# Substitutions in a minibinder against a helix-hairpin-helix motif protein

The target was a helix-hairpin-helix motif protein from Burkholderiales.

Target sequence: MKTALLRAMLAGGLLALAATAHAATEVNTATQSELESIHGLGVTRVEQILAEREHNGPYTDAADLAWRIPGLGRKSVRQLQENGLSINGQTAAPSPGN

Starting minibinder sequence: SEEEIPGESEDEKEARLYRGYQEARARREELLAENGIEPTRAENIRFNRKLHALVKAGPADEFMALVEEDIRELLAA

Predicted starting complex, target first:
């Protein structure tokens, strides 16, 4: 009884790990400098991503991002996800081929 | 009056749809500017959601028809 309650210290702050900002960079909330830190994203593409997000709303999935931003394809977006980008909470998918 | 392109690879189909998608979005921006229309963010989201659904549903020779319909609706408001 007492031990189970002490182990339920999940509210203790271990769950405050949401501060691990570098684990994934969410495209729908990220700043310009956060997006520029992702390998494979340059300043011009980041500006396009932010302008498109502001004008036409959040991205729903990897295909949505790939299609709304010129010069990106699904493979490029997948690579960005492997480099730390998340899209509406989706990170890198398991490798295809199996 | 063709419906699909026989023998087209998945990559070729995706590239063709991508170009149509991008052309439709560019055309909408042109028509919005020509008509002095400033859509709300919600109206932009609704349009982009419809475009995204066309990509997911398959052949989308209907991209430009969607643009024309969207502009007609905005002008009627």
């Amino acid at each position: 009884m007492k031990t189970a309650l002490l182990r339920a210290m999940l509210a203790g702050g271990l769950l405050a790990l949401a501060a691990t900002a570098h684990a994934a960079t969410e495209v729908n909330t990220a700043t310009q400098s956060e997006l520029e830190s992702i390998h494979g994203l340059g300043v011009t593409r980041v500006e396009q991503i932010l302008a498109e997000r502001e004008h036409n709303g959040p991205y729903t999935d990897a295909a949505d991002l790939a299609w709304r931003i010129p010069g990106l394809g699904r493979k490029s977006v997948r690579q960005l996800q492997e480099n730390g980008l998340s899209i509406n909470g989706q990170t890198a998918a398991p490798s295809p081929g199996n | 009056s063709e419906e699909e392109i026989p023998g087209e690879s998945e990559d070729e189909k995706e590239a063709r749809l991508y170009r149509g998608y991008q052309e439709a979005r560019a055309r909408r921006e042109e028509l919005l500017a020509e008509n002095g229309i400033e859509p709300t963010r919600a109206e932009n989201i609704r349009f982009n959601r419809k475009l995204h659904a066309l990509v997911k549903a398959g052949p989308a020779d209907e991209f430009m028809a969607l643009v024309e319909e969207d502009i007609r609706e905005l002008l009627a408001a």

All structures and binding effects described here were predicted by computation, not measured in a laboratory.

## 1. Positions 18 and 25

Changing Y to L at position 18 and R to H at position 25, both in the binder's first helix, was predicted to be very harmful. In the starting design, Y18 lay against target W67, while R25 formed a salt bridge with target E52 and touched the like-charged target R68. The variant could not be placed reliably on the target, and either substitution could have been responsible.

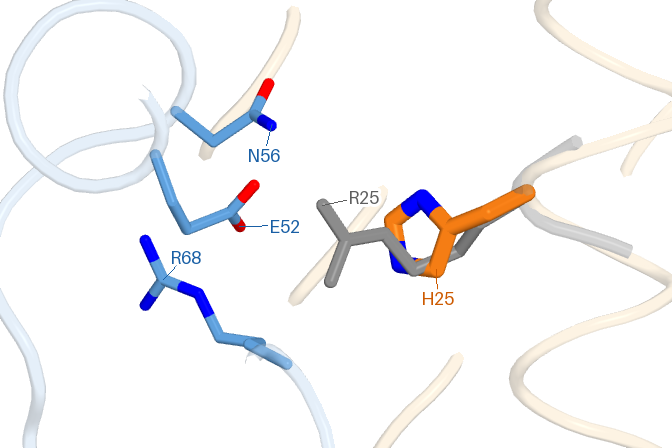
R to H at position 25, overlaid on the earlier pose, with the old side chain gray, the new one orange and target E52, N56 and R68 blue. These views use one predicted model apiece and draw its polar contacts as dashes; some don't hold up in repeat predictions, and the text doesn't count them.

## 2. Positions 22 and 29

With Q to E at position 22 and E to L at position 29, the modelled interface deteriorated. Binder Q22 had hydrogen-bonded to the backbone of target W67, whereas E29, further along the first helix, had no stable contact. The variant's placement was uncertain. One possible cause is that glutamate cannot donate a hydrogen bond as glutamine does.

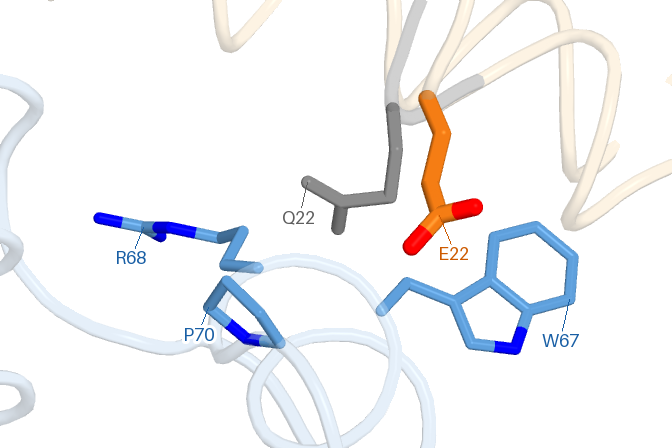
Q to E at position 22, with target W67, R68 and P70.

## 3. Positions 14 and 22

Pairing E to Y at position 14 with Q to E at position 22 made the modelled interface deteriorate sharply. This removed the salt bridge from first-helix E14 to target R74, along with the amide that had bonded to the backbone of target W67. No dependable binding geometry emerged, so the tyrosine's own contribution could not be judged.

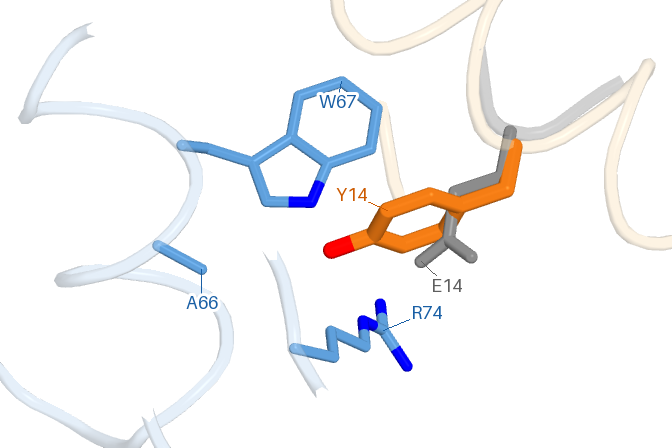
E to Y at position 14, overlaid on the earlier pose, with target A66, W67 and R74.

## 4. Positions 41 and 44

In the binder's second helix, R to D at position 41 plus N to E at position 44 was predicted to be strongly harmful. R41 and N44 had hydrogen-bonded to the backbone of target E54 and H55, respectively. The variant had no reliable pose, perhaps because carboxylates are poor partners for backbone carbonyls and would add negative charge near target E54.

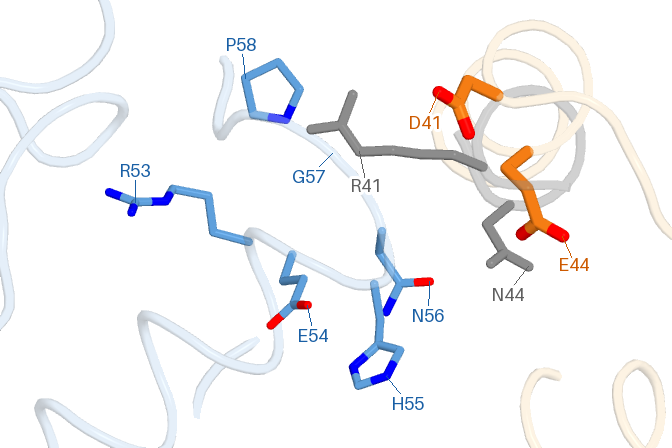
R to D at position 41 and N to E at position 44, with target R53 through P58.

## 5. Position 18

On its own, Y to W at position 18 was predicted to be harmful. The tryptophan still rested against target W67, but binder R25 lost its packing against target R68. The larger ring may have shifted the neighbouring fit without gaining a new partner.

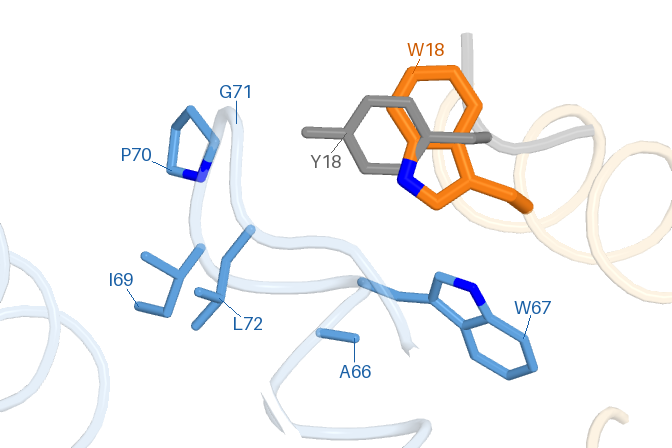
Y to W at position 18, with target A66, W67 and I69 through L72.

## 6. Positions 14 and 25

The modelled interface deteriorated badly with E to D at position 14 and R to Y at position 25. Both original residues had formed salt bridges, E14 with target R74 and R25 with target E52. Aspartate has a shorter reach and tyrosine has no charge, which may explain why no convincing pose was found.

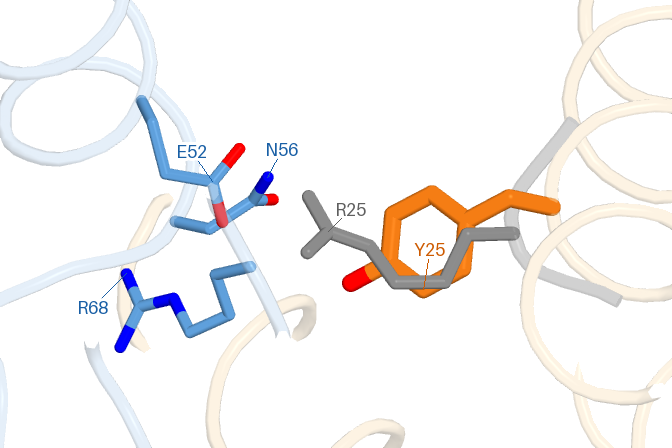
R to Y at position 25, overlaid on the earlier pose, with target E52, N56 and R68.

## 7. Position 52

With H to Y at position 52, in the second helix, the modelled interface improved. Histidine had touched only target D64. Tyrosine lay across target T60, D61, A63 and D64 and hydrogen-bonded to D61, suggesting that its longer, hydroxyl-tipped side chain suited this acidic patch. Binder R41 also gained a hydrogen bond to the backbone of target R53. This variant replaced the starting design as the running best.

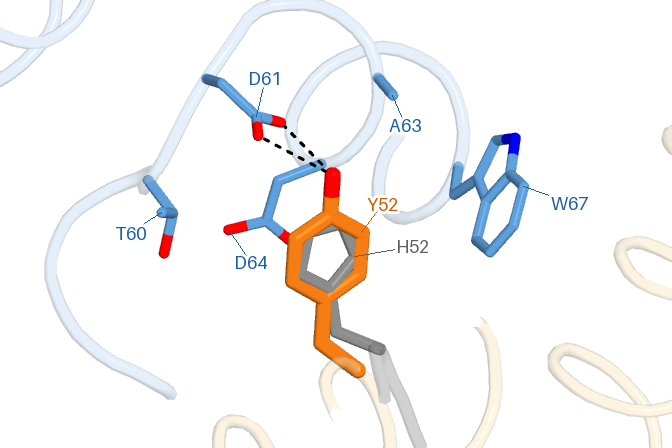
H to Y at position 52, with target T60, D61, A63, D64 and W67.

## 8. Position 25

Tried alone, R to Y at position 25 was predicted to be very harmful. The arginine that had paired with target E52 was gone, and the binder could no longer be positioned with confidence. R25 therefore appeared valuable despite sitting near the positive charge of target R68, probably because of that salt bridge.

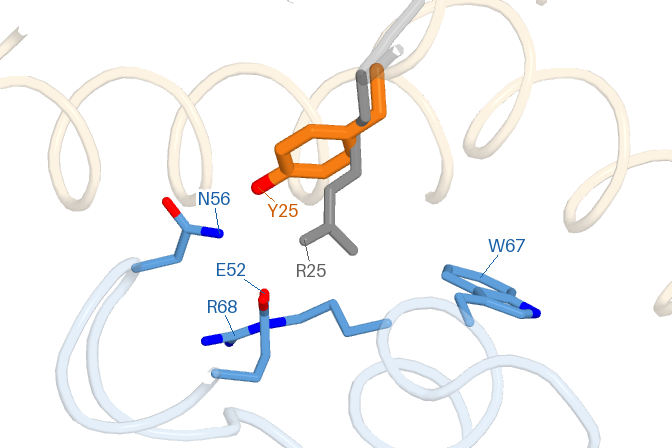
R to Y at position 25, with target E52, N56, W67 and R68.

## 9. Position 48

The substitution of N to H at position 48, in the second helix, was predicted to be helpful. In the running best, asparagine had touched and hydrogen-bonded to target N56. Histidine instead hydrogen-bonded to target D64 and R68 and leaned against R68. Its ring can both donate and accept hydrogen bonds, which plausibly suited these oppositely charged partners. H48 was carried forward.

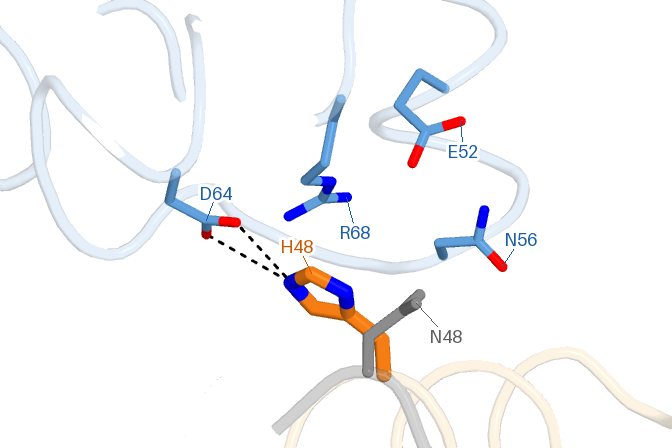
N to H at position 48, with target E52, N56, D64 and R68.

## 10. Positions 21 and 59

Together, Y to F at position 21 and P to N at position 59 improved the modelled interface. In the running best, first-helix Y21 had contacted only target W67, whereas phenylalanine also reached target R68. Position 59, in a binder loop, made no lasting contact before or after. The contacts pointed toward F21, but an effect through the loop could not be excluded. Both substitutions were kept.

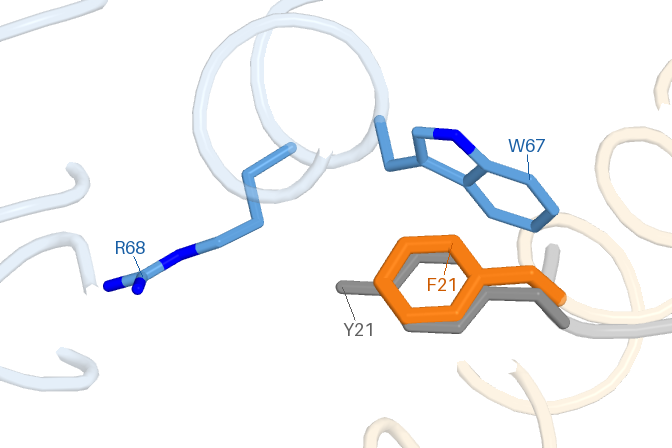
Y to F at position 21, with target W67 and R68.

## 11. Positions 17 and 52

A large deterioration of the modelled interface followed L to I at position 17 and Y to V at position 52. First-helix L17 had rested on target W67, a contact that isoleucine did not hold. V52 only grazed target D64 and W67, losing the tyrosine's hydrogen bonds to target D61 and the D64 backbone. Both new residues are branched close to the backbone and may have lacked the necessary reach.

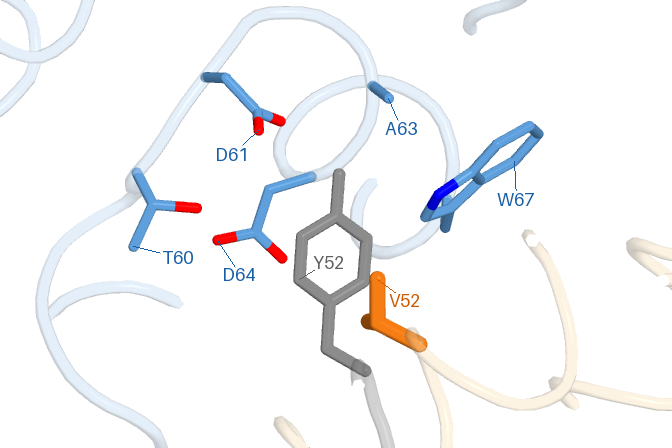
Y to V at position 52, with target T60, D61, A63, D64 and W67.

## 12. Positions 21 and 55

The combination of F to V at position 21 and V to W at position 55 was predicted to be highly harmful. V21 kept target W67 but lost R68, while second-helix W55 touched target A63 as well as W67. Binder L51 and Y52 gained contact with target W67, but L17 lost it, and Y52 no longer lay against target D61. Moving bulk from one helix to the other seemingly disturbed the fit, despite the new contacts.

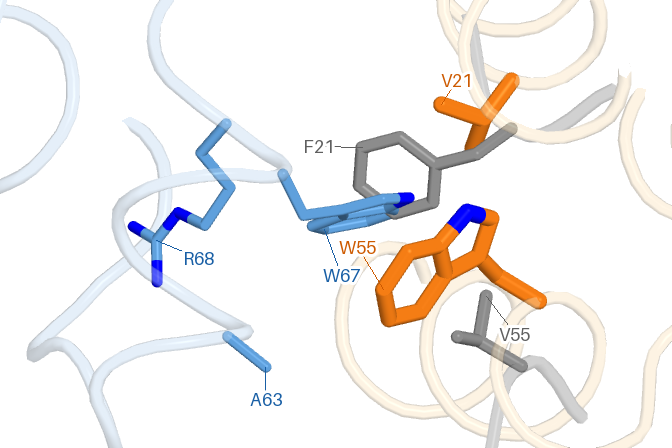
V to W at position 55 and F to V at position 21, with target A63, W67 and R68.

## 13. Positions 14 and 17

After E to Y at position 14 and L to E at position 17, the modelled interface improved. Y14 gave up the salt bridge to target R74, but lay against both R74 and target W67 and hydrogen-bonded to W67. E17 only brushed W67, where leucine had packed.

The tyrosine's contacts offered the likelier explanation, though the pair was not separated. Its poor showing in variant 3 may have reflected the accompanying E22 or the earlier background. Both Y14 and E17 joined the running best.

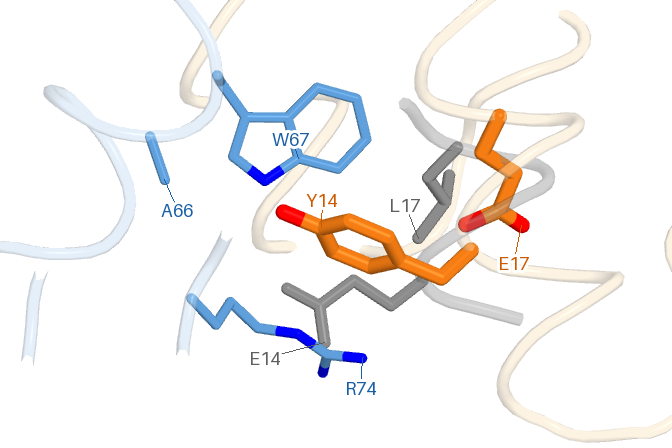
E to Y at position 14 and L to E at position 17, with target A66, W67 and R74.

## 14. Positions 14 and 45

Changing Y to E at position 14 and I to R at position 45 was predicted to be severely harmful. E14 touched target R74 without restoring the salt bridge, and lost target W67. In the second helix, I45 had covered target N56 and G57, whereas arginine lay against P58. Binder N44 picked up target N56, but R41 lost its bond to the target R53 backbone. The damage could have come from either helix.

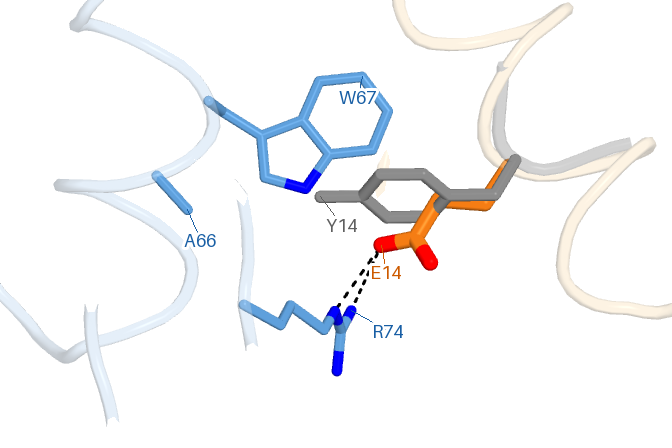
Y to E at position 14, with target A66, W67 and R74.

## 15. Positions 25 and 41

With R to F at position 25 and R to K at position 41, the modelled interface deteriorated greatly. R25 had paired with target E52, and R41 had bonded to the backbone of target R53 and E54. No trustworthy pose remained. Given variant 8, an aromatic ring at position 25 might have been enough to cause this, leaving the effect of lysine unresolved.

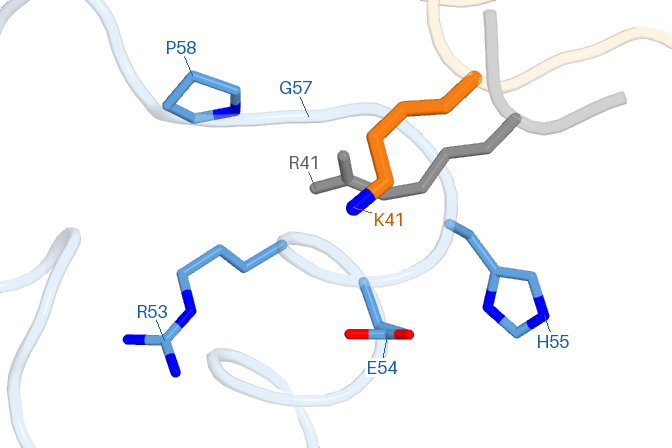
R to K at position 41, with target R53, E54, H55, G57 and P58.

## 16. Position 14

The single substitution of Y to F at position 14 was predicted to be harmful. Phenylalanine stayed against target W67 but lost the hydrogen bond to it and the contact with target R74. Binder E17 settled against W67 without making up the difference. Since only a hydroxyl was removed, that group probably contributed to the tyrosine's fit.

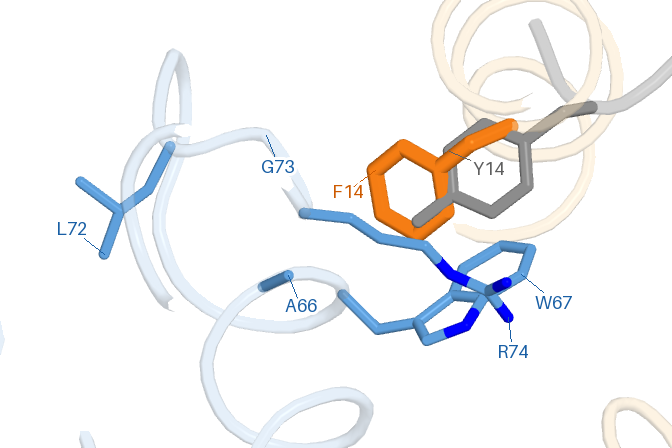
Y to F at position 14, with target A66, W67, L72, G73 and R74.

## 17. Positions 17 and 48

Reverting E to L at position 17 and H to N at position 48 caused the modelled interface to deteriorate steeply. L17 regained its packing against target W67, but N48 only skimmed target N56, giving up the histidine's bond to target D64 and contact with R68. Binder N44 also lost its packing against target H55. In light of variant 9, losing H48 was the more likely cause.

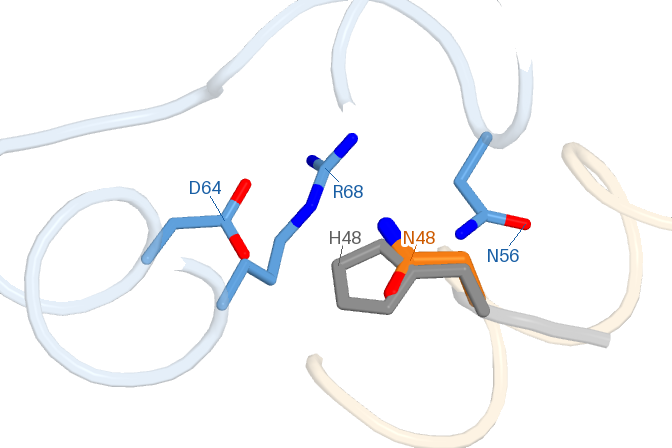
H to N at position 48, with target N56, D64 and R68.

## What this target wants from a binder

Variant 13 was the overall best, with a modelled interface greatly improved over the start. It carried Y14, E17, F21, H48, Y52 and N59.

Final sequence: SEEEIPGESEDEKYAREYRGFQEARARREELLAENGIEPTRAENIRFHRKLYALVKAGNADEFMALVEEDIRELLAA

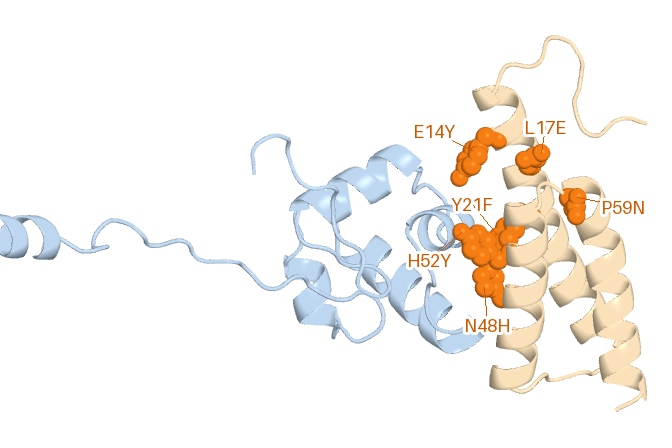
The whole final complex, with the target pale blue, the binder pale orange and side chains that differ from the start as orange spheres.

The predictions favored surrounding target W67 with binder Y14, Y18, F21 and a compact V55, with the Q22 amide bonding to its backbone. Tyrosine was preferred over phenylalanine at position 14 and over tryptophan at position 18.

They also favored specific partners for the target's acidic residues: a positive R25 for E52, a hydrogen-bonding H48 for D64, and the long polar ring of Y52 for D61 and its neighbours. Binder R41 and N44 supplied hydrogen bonds to the target backbone from R53 to H55, while hydrophobic I45 covered target N56 and G57. These last binder positions were never tested singly, nor were E17 and N59, which made little or no contact.

The clearest thing to avoid was replacing R25 with a ring. Paired substitutions also argued, less directly, against acidic residues at positions 22, 41 and 44, valine at position 52, and shifting bulk from position 21 to position 55.